# Changes to a minibinder for an ASCH domain-containing protein, round by round

The target is an ASCH domain-containing protein from a Gemmataceae bacterium.

Target sequence: MARDSRTTVHALSIRQPWAALIVLGLKTVEVRRWATPRRGPLLIHAARLPDPRCEVWENLPPEAQPVARQYGGIIGIADLVDCLVYESPEEFAWDRPRHWNPPEWFKPPRLFGFQFANPSQLPFQPALGWMRIFRIDLEKKKMRGSRSKS

Starting binder, 66 residues: QLSEEEELRKSADYFSSQGIEINALIEAVFTPEQVSPSELSFAARALELHEDRKSGKGKGKAAAAQ

Predicted structure:
């Protein structure tokens, strides 16, 4: 019925410096144009390509700077605990302390905020990323098909 | 890939019926054979430690006054 063992983990790829801010707990909401019903732990993957906008980097706190230079791998883990909805520029602007986006980045008709809790920074682990939330299976299937060709 | 994707799709369909844009519930899956052994053990360890921290396993730090 239920999958009781932890045989999978999900991940989200985020461009720097946002990924660093999330795993350090300075930013608690990641903004996306899509919603998700998924909840629970996500590995935080730092995307290969950084956010190219210079204003994003100008106010980066000193403790985040070394973390924000890690690209193309897992840098932490956090719990996705809510999927917020911003339906106006005013709602979006009001929540800037959590999502760290300038108010002018709001896009009608709405944006979503993935709210994270219990963040932890981890040592850097090179890894491939993917769009949206992706899954890593942690256990091989116990099947005859696992035998490789000799 | 089938039943898990169908459950996510049903959830996506429900949100869409409420006028909420929901997208791409079919997610990429990396099997153990598609990732390096170090990435696999890292991911498993990370999840284990994360869950342990949430179950209240931080007591040692608070009682270190000796």
């Amino acid at each position: 019925m239920a999958r009781d063992s932890r045989t999978t983990v999900h991940a989200l790829s985020i461009r720097q410096p946002w990924a660093a801010l999330i795993v350090l707990g300075l930013k608690t909401v990641e903004v996306r144009r899509w919603a998700t019903p998924r909840r629970g732990p996500l590995l935080i993957h730092a995307a290969r390509l950084p956010d190219p906008r210079c204003e994003v980097w100008e106010n980066l706190p000193p403790e985040a700077q070394p973390v924000a230079r890690q690209y193309g791998g897992i840098i932490g883990i956090a719990d996705l605990v809510d999927c917020l909805v911003y339906e106006s520029p005013e709602e979006f602007a009001w929540d800037r302390p959590r999502h760290w986006n300038p108010p002018e980045w709001f896009k009608p008709p709405r944006l979503f905020g993935f709210q994270f809790a219990n963040p932890s920074q981890l040592p850097f682990q090179p890894a491939l990323g993917w769009m949206r939330i992706f899954r890593i299976d942690l256990e091989k299937k116990k099947m005859r098909g696992s035998r490789s060709k000799s | 890939q089938l039943s898990e994707e169908e459950e996510l799709r049903k959830s996506a369909d429900y949100f869409s019926s409420q006028g909420i844009e929901i997208n791409a519930l079919i997610e990429a899956v990396f099997t153990p054979e598609q990732v390096s052994p170090s990435e696999l053990s890292f991911a498993a360890r990370a999840l284990e430690l994360h869950e342990d921290r949430k179950s209240g396993k931080g007591k040692g730090k608070a009682a270190a006054a000796q």

Every structure and every effect on binding described here is a computer prediction; none of it has been measured.

## Round 1: asparagine 23 to serine, alanine 28 to glycine, glutamate 39 to aspartate

The starting binder is the first reference. In its loop, Asn23 lies against target Trp34 and Arg132, while Ala28 rests on Trp130 and shares a backbone hydrogen bond with Arg135. Glu39, on the second helix, leans on Ala127. All three changes shorten a side chain.

Together they are expected to reduce affinity strongly, and the reference stays as it is. The altered binder cannot be placed reliably on the target, so there are no new contacts to read. Lost side-chain bulk may be the reason, but the round cannot say at which position.

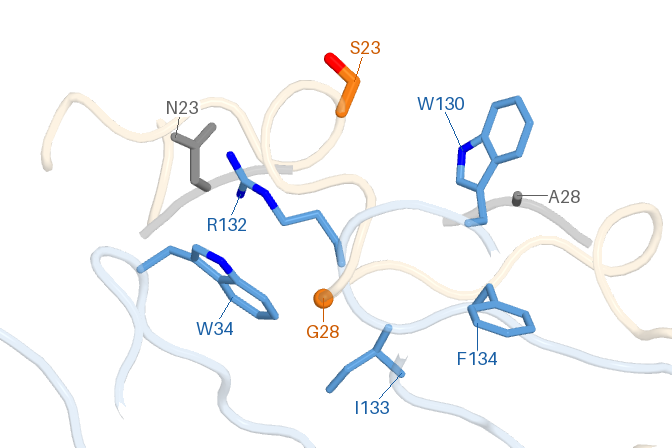
Close-up of asparagine 23 to serine and alanine 28 to glycine, laid onto the earlier pose, with the old side chains gray, the new ones orange and target residues, including Trp34, Trp130 and Arg132, blue. Each close-up shows one of several predicted models, with close polar atoms joined by dashes; the text counts only contacts that most of the models share.

## Round 2: phenylalanine 15 to valine, isoleucine 20 to histidine, glutamate 27 to lysine

Phe15, on the first helix, only grazes target Pro37. Ile20, in the loop, sits on Phe112. Glu27, further along that loop, forms a salt bridge with Arg38 and also covers Ile133.

The predicted effect is negative, and large. The reference does not change, and the model offers no dependable position for the variant. One plausible cause is Lys27, which would set a positive charge near Arg38 where a negative one had been, though the other two changes could contribute.

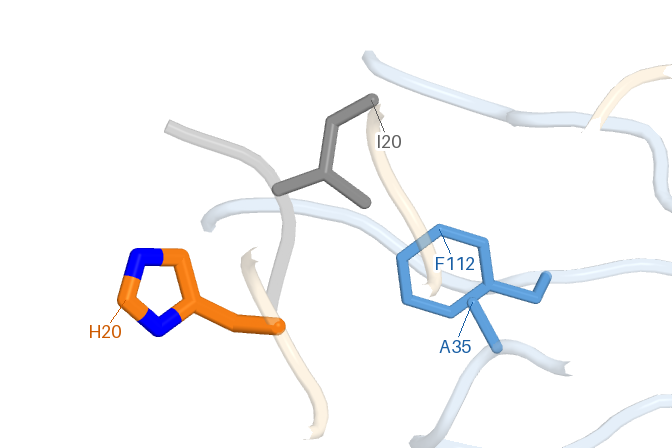
Close-up of isoleucine 20 to histidine, laid onto the earlier pose, with target residues Ala35 and Phe112.

## Round 3: glutamate 27 to aspartate, phenylalanine 42 to isoleucine, alanine 43 to glutamate

Glu27 is the partner of target Arg38 again, and aspartate keeps its charge on a shorter chain. Phe42, on the second helix, fills a patch made by Ile74, Leu122, Pro123 and Gln125. Its neighbor Ala43 comes lightly near Val9, Leu43 and Leu138.

This combination is expected to reduce affinity by a wide margin, so the reference is kept. No trustworthy pose comes back. Glu43 would bring a charge toward three nonpolar target residues, which may hurt, but the three changes cannot be separated.

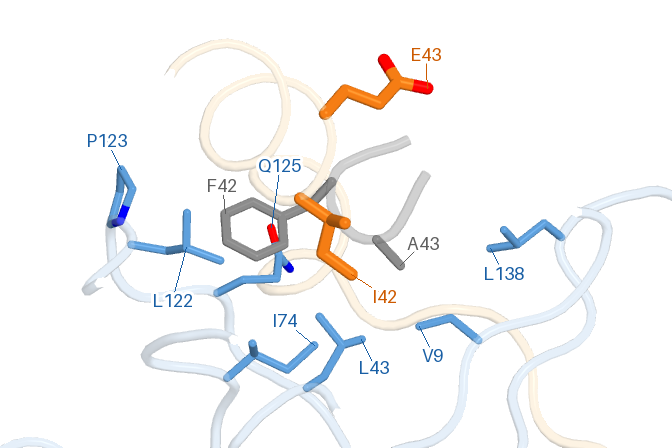
Close-up of phenylalanine 42 to isoleucine and alanine 43 to glutamate, laid onto the earlier pose, with target residues including Val9, Leu43, Ile74 and Leu122.

## Round 4: isoleucine 20 to glutamate, glutamate 21 to valine, arginine 53 to glutamine

Ile20 rests on target Phe112, and Glu21 beside it has slight contact with Arg33 and Ala35. Arg53 is far from both in sequence, on the second helix, where it hydrogen-bonds to Ser120.

Again the predicted effect is strongly negative, and the reference stands. The variant's placement is too uncertain to describe. A charged Glu20 is a poor match for the aromatic Phe112, which is a possible reason but not one this round isolates.

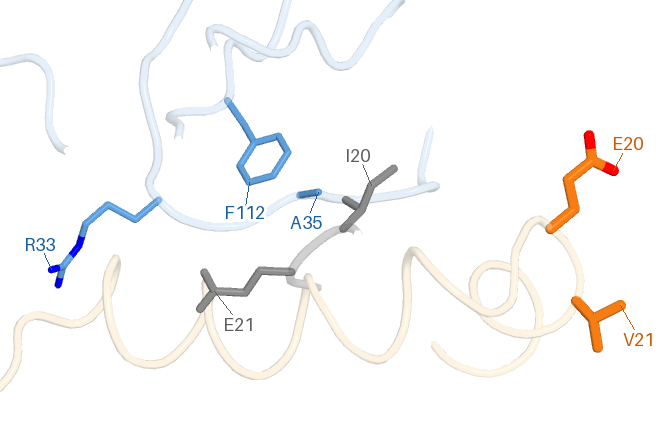
Close-up of isoleucine 20 to glutamate and glutamate 21 to valine, laid onto the earlier pose, with target residues Arg33, Ala35 and Phe112.

## Round 5: glycine 19 to glutamate, arginine 53 to isoleucine

Gly19, where the first helix gives way to the loop, has only passing contact with target Arg110. Arg53 is the residue that hydrogen-bonds to Ser120, and isoleucine has no polar side-chain group with which to do that.

The pair is expected to reduce affinity greatly, and neither change is carried forward. With no settled pose, the new surroundings are unknown. The missing hydrogen bond at position 53 may be part of the loss; the share due to Glu19 is unclear.

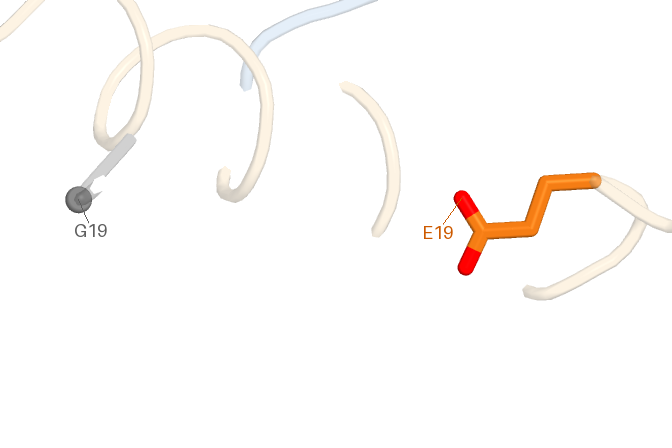
Close-up of glycine 19 to glutamate, laid onto the earlier pose, with no target residue near enough to be drawn.

## Round 6: leucine 40 to arginine

This is a single change. Leu40 is on the second helix, where its nonpolar side chain lies against target Leu138.

Arginine here is expected to reduce affinity, a plain loss, and the reference keeps its leucine. The model is unsure where the variant sits. The likely reason is that a long, charged side chain replaces a nonpolar one that matched Leu138.

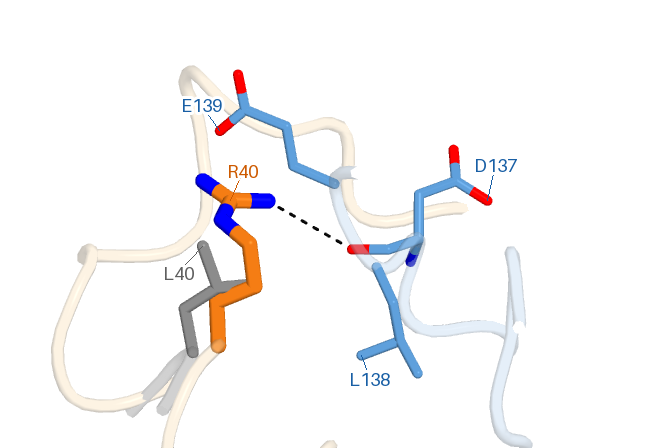
Close-up of leucine 40 to arginine, with target residues Asp137, Leu138 and Glu139.

## Round 7: histidine 50 to serine

His50 is one of the busiest residues on the second helix. It touches target Pro41, Ile77, Ala78, Asp79 and Asn118, and it hydrogen-bonds to Asp79.

The predicted effect of serine is negative and large, so histidine remains in the reference. No reliable pose is available for comparison. Serine is polar but much smaller, and it probably cannot cover the same group of residues.

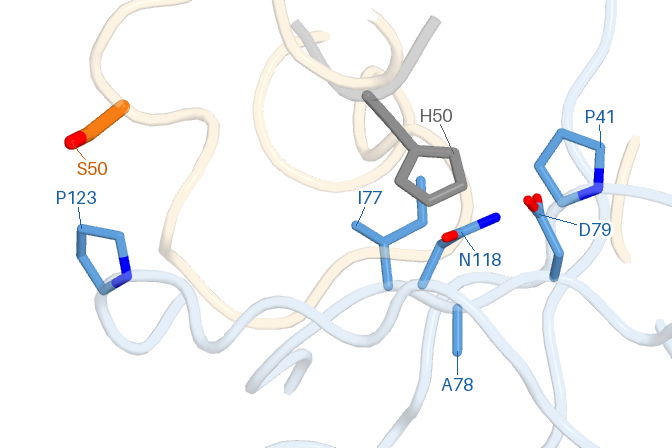
Close-up of histidine 50 to serine, laid onto the earlier pose, with target residues including Pro41, Ile77, Asp79 and Asn118.

## Round 8: phenylalanine 42 to histidine, leucine 47 to valine

Both positions are on the second helix. Phe42 occupies the patch of target Ile74, Leu122, Pro123 and Gln125, and Leu47 covers Val9 and Pro41.

Affinity is expected to fall sharply, and the reference is unchanged. The prediction does not settle on a pose. Histidine is more polar than phenylalanine and valine is smaller than leucine, so the pair probably gives up nonpolar contact; how much each contributes is not known.

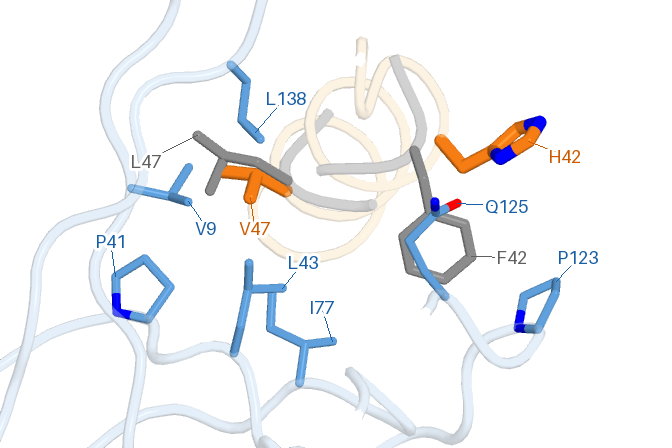
Close-up of phenylalanine 42 to histidine and leucine 47 to valine, with target residues including Val9, Pro41, Pro123 and Gln125.

## Round 9: serine 11 to alanine, phenylalanine 15 to tyrosine, leucine 25 to tyrosine

All three old residues are near target Pro37. Ser11, on the first helix, and Leu25, in the loop, lie against it, while Phe15 only brushes it.

The set is expected to enhance affinity, a plain gain, and all three changes enter the reference. Ala11 still rests on Pro37, Tyr15 still brushes it, and Tyr25 has no lasting contact with the target. These contacts do not explain the improvement, and credit cannot be divided among the three.

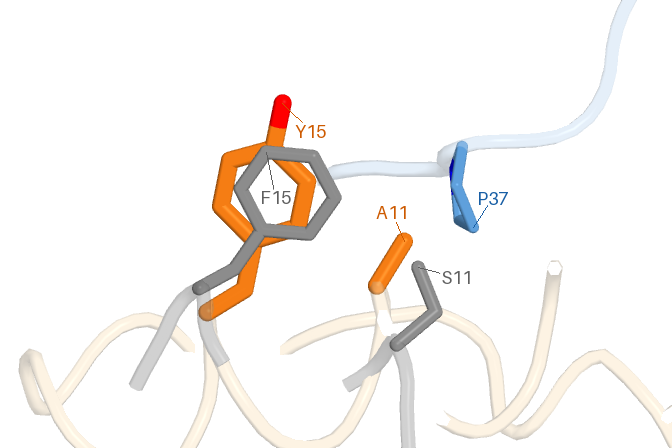
Close-up of serine 11 to alanine and phenylalanine 15 to tyrosine, with target residue Pro37.

## Round 10: alanine 28 to proline

Ala28 is in the loop, against target Trp130, with its backbone hydrogen-bonded to Arg135.

On its own, this change is expected to reduce affinity, and the reference retains alanine. Yet Pro28 keeps both the Trp130 contact and the backbone bond, and adds contact with Phe134. Nearby, Phe30 of the binder picks up Leu128. The contacts look slightly richer, so they do not account for the predicted loss.

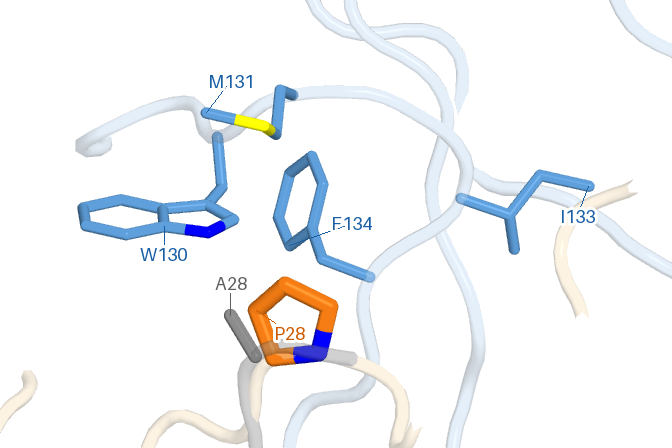
Close-up of alanine 28 to proline, with target residues Trp130, Met131, Ile133 and Phe134.

## Round 11: phenylalanine 42 to arginine

Position 42 is now changed by itself. Phe42 still lies among target Ile74, Leu122, Pro123 and Gln125.

The predicted effect is negative, and large; phenylalanine stays. The variant has no dependable pose. Three of those four target residues are nonpolar, and a positively charged side chain is probably a poor replacement for an aromatic ring there.

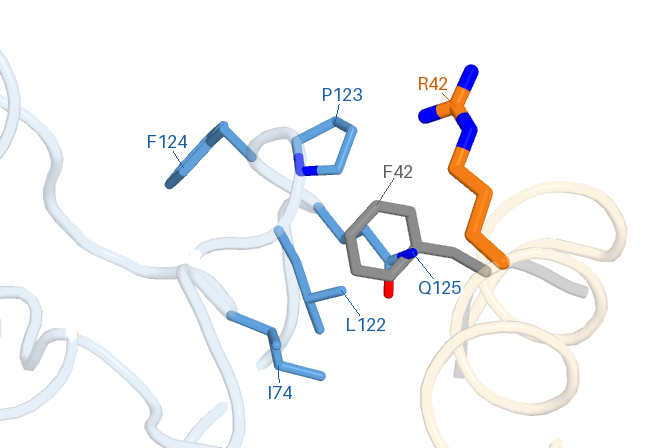
Close-up of phenylalanine 42 to arginine, with target residues Ile74, Leu122, Pro123, Phe124 and Gln125.

## Round 12: glutamate 7 to leucine, alanine 28 to proline

The proline of round 10 returns, this time with a partner. Glu7, on the first helix, has no steady contact with the target. Ala28 has its usual place by target Trp130 and Arg135.

The pair is expected to enhance affinity, and both changes join the reference. Pro28 makes the same contacts as in round 10, and Phe30 gains Leu128 and Gly129, while Ala44 of the binder lets go of Leu138. Since proline alone was unfavorable against this same reference, the difference comes with Leu7. But Leu7 itself has no steady contact, so how it helps is not visible.

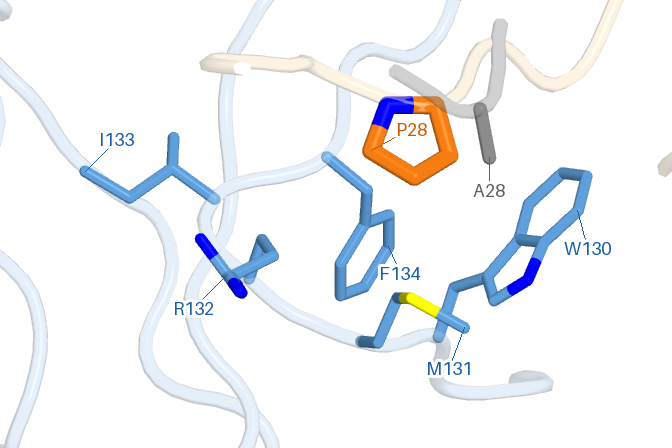
Close-up of alanine 28 to proline, with target residues including Trp130, Met131, Arg132 and Phe134.

## Round 13: proline 32 to phenylalanine

Pro32 is near the end of the loop, where it touches target Asp137, Glu139 and Lys140.

Phenylalanine is expected to reduce affinity strongly, and the reference keeps proline. The model cannot position the variant with assurance. The larger aromatic side chain may simply not suit this stretch, where the target residues touched are all charged.

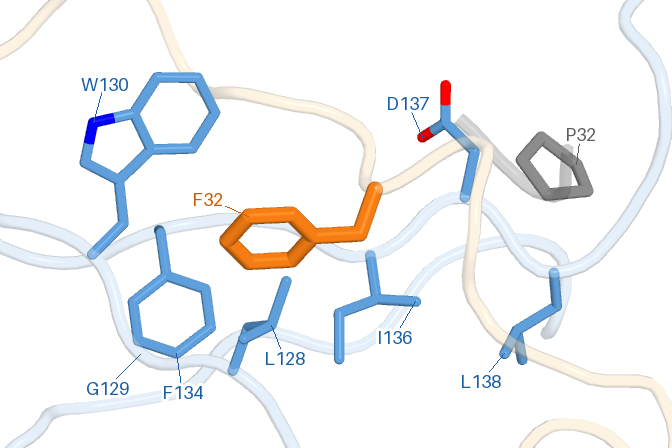
Close-up of proline 32 to phenylalanine, laid onto the earlier pose, with target residues including Trp130, Phe134, Asp137 and Leu138.

## Round 14: glutamate 4 to alanine, threonine 31 to glycine

Glu4, near the start of the first helix, forms a salt bridge with target Arg38. Thr31, in the loop, has marginal contact with Asp137.

The two changes together carry a large negative predicted effect, and neither is kept. The resulting pose is not reliable. Alanine cannot form the salt bridge, which may explain part of the loss, although glycine 31 cannot be excluded as a cause.

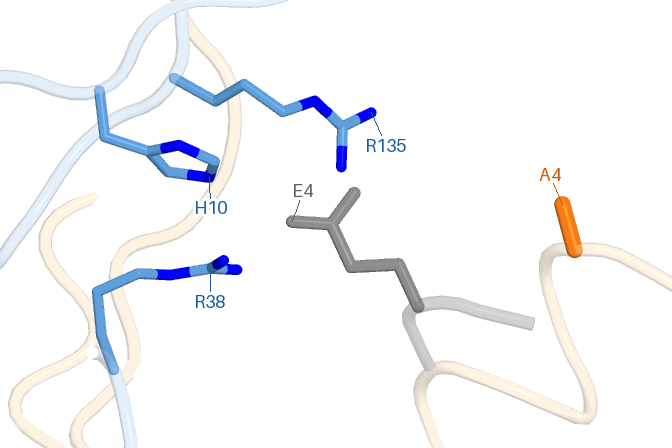
Close-up of glutamate 4 to alanine, laid onto the earlier pose, with target residues His10, Arg38 and Arg135.

## Round 15: phenylalanine 42 to tyrosine, leucine 47 to lysine, glutamate 51 to methionine

Three second-helix positions change. Phe42 and Leu47 cover the nonpolar areas already described, around target Leu122 and around Val9 and Pro41. Glu51 is close to Asp79, which has the same negative charge.

Affinity is expected to drop heavily, and the reference is retained. Where the variant would sit is unclear. Lys47 would put a charge against Val9 and Pro41, a likely problem, but the effects of tyrosine and methionine are hidden within the combination.

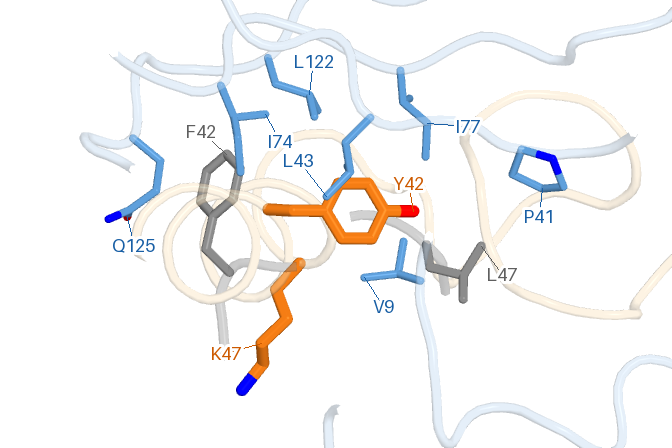
Close-up of phenylalanine 42 to tyrosine and leucine 47 to lysine, laid onto the earlier pose, with target residues including Val9, Pro41, Ile74 and Leu122.

## Round 16: isoleucine 26 to glycine

Ile26 is in the loop and has light contact with target Met131, Arg132 and Ile133.

Glycine is expected to enhance affinity, a plain gain, and it enters the reference. The whole pose shifts. Gly26 now skims Trp130, Glu4 trades its salt bridge with Arg38 for one with Arg132, Leu7 reaches Met131, and Leu8 reaches Trp130. In exchange, Ala11 leaves Pro37 and Ile20 leaves Phe112. Removing a bulky side chain may let the first helix settle into these new contacts.

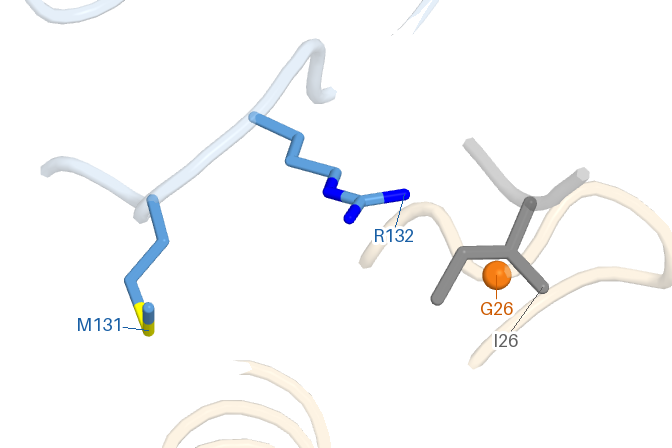
Close-up of isoleucine 26 to glycine, with target residues Met131 and Arg132.

## Round 17: glutamate 51 to serine

Glu51 still faces target Asp79 at close range, negative beside negative. Serine takes the charge away.

The predicted effect is neutral, and the reference keeps glutamate. Ser51 makes no steady contact with the target. The apparent clash of charges therefore seems to cost little in this setting.

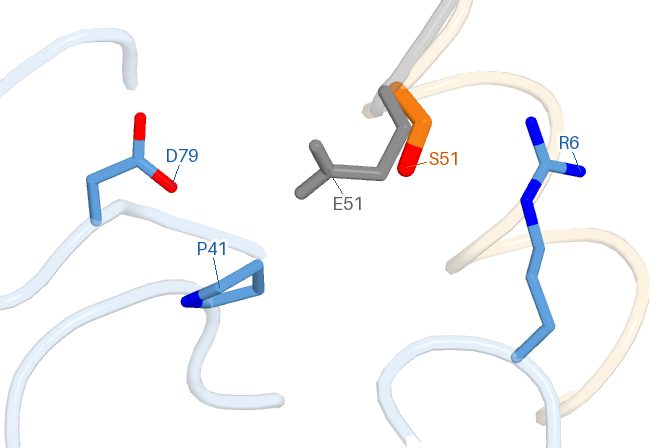
Close-up of glutamate 51 to serine, with target residues Arg6, Pro41 and Asp79.

## Round 18: phenylalanine 30 to lysine

Phe30, in the loop, lies on target Leu128 and Phe134, and its backbone hydrogen-bonds to Arg135 and Asp137.

Lysine is expected to reduce affinity, so phenylalanine remains. Locally little seems lost: the backbone bonds persist, and Lys30 hydrogen-bonds to the backbone of Leu128 and touches Trp130, Phe134 and Ile136. The first helix moves, however. Ala11 gains Arg132 and Tyr15 gains Met131, but Glu4 loses Arg132, Leu7 loses Met131 and Leu8 loses Trp130. Those losses are the likelier reason.

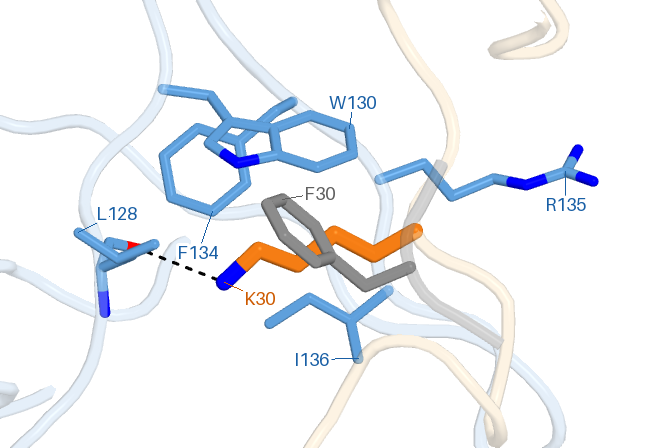
Close-up of phenylalanine 30 to lysine, with target residues Leu128, Trp130, Phe134, Arg135 and Ile136.

## Round 19: leucine 8 to arginine, glutamate 39 to arginine, phenylalanine 42 to leucine

Leu8, on the first helix, now covers target Trp130, Met131 and Arg132. On the second helix, Glu39 touches Gln125 and Ala127, and Phe42 is in its familiar patch.

The predicted effect is strongly negative, and none of the three is adopted. No firm pose emerges. Arg8 would bring a positive charge close to Arg132, which may be unfavorable, but the round does not separate it from the other two.

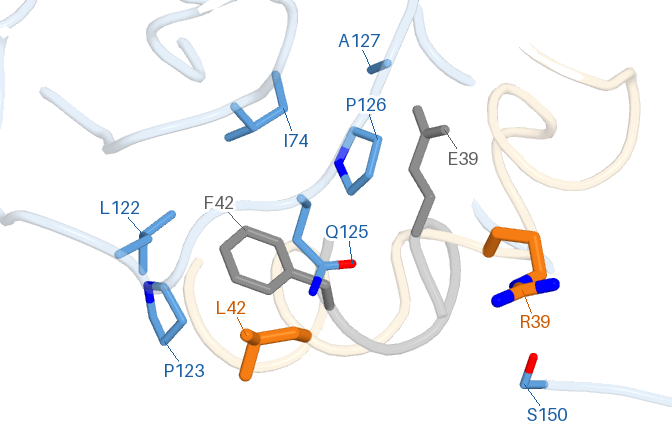
Close-up of glutamate 39 to arginine and phenylalanine 42 to leucine, with target residues including Ile74, Leu122, Gln125 and Ala127.

## The final design

The best design is the reference left by round 16. It differs from the start by leucine 7, alanine 11, tyrosine 15, tyrosine 25, glycine 26 and proline 28, and its predicted gain in affinity over the start is large.

Final binder: QLSEEELLRKAADYYSSQGIEINAYGEPVFTPEQVSPSELSFAARALELHEDRKSGKGKGKAAAAQ

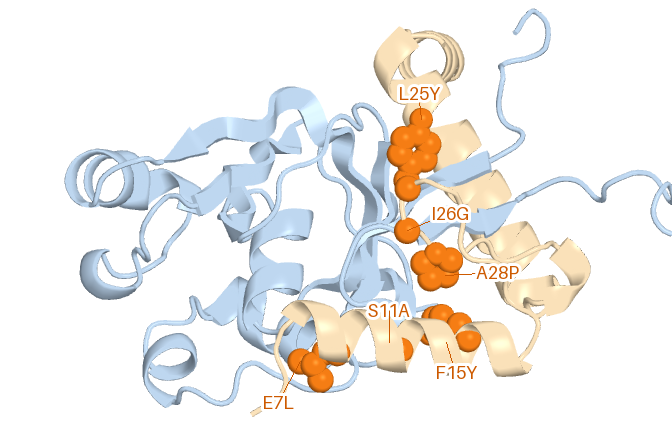
The whole final complex, with the target pale blue, the binder pale orange and the side chains that differ from the start shown as orange spheres.

## What this target wants from a binder

The predictions favor a second helix with a nonpolar face. Position 42 wants phenylalanine against Ile74, Leu122 and Pro123: arginine alone is strongly unfavorable, and isoleucine, histidine, tyrosine and leucine each appear only in combinations that fail. Leucine suits position 40, beside Leu138, where arginine is unfavorable. Leucine at 47 is probably worth keeping too, though valine and lysine were tried only alongside other changes.

Further along that helix, position 50 wants histidine, which combines broad contact with a hydrogen bond to Asp79; serine is too little. Lys54 adds a salt bridge to Asp79, and Arg53 hydrogen-bonds near Asn118 and Ser120. Position 51 is tolerant, at least of serine.

In the loop, the backbone bonds of residues 28 and 30 to Arg135 and Asp137 are worth preserving, but they are not sufficient, since lysine 30 keeps its own and still loses predicted affinity. Phenylalanine is favored at 30, proline at 32 and glycine at 26. Proline at 28 is favored only together with leucine 7. Glutamate 27, paired with Arg38, is best left alone, though its replacements were never tested singly.

On the first helix, the final pose favors nonpolar side chains at 7 and 8 against Met131 and Trp130, and a negative charge at 4 to meet Arg132. Tyr15 adds a hydrogen bond to the backbone of Gly129. What to avoid, above all, is a charged side chain placed on the target's nonpolar patches, or a cut in the bulk that fills them.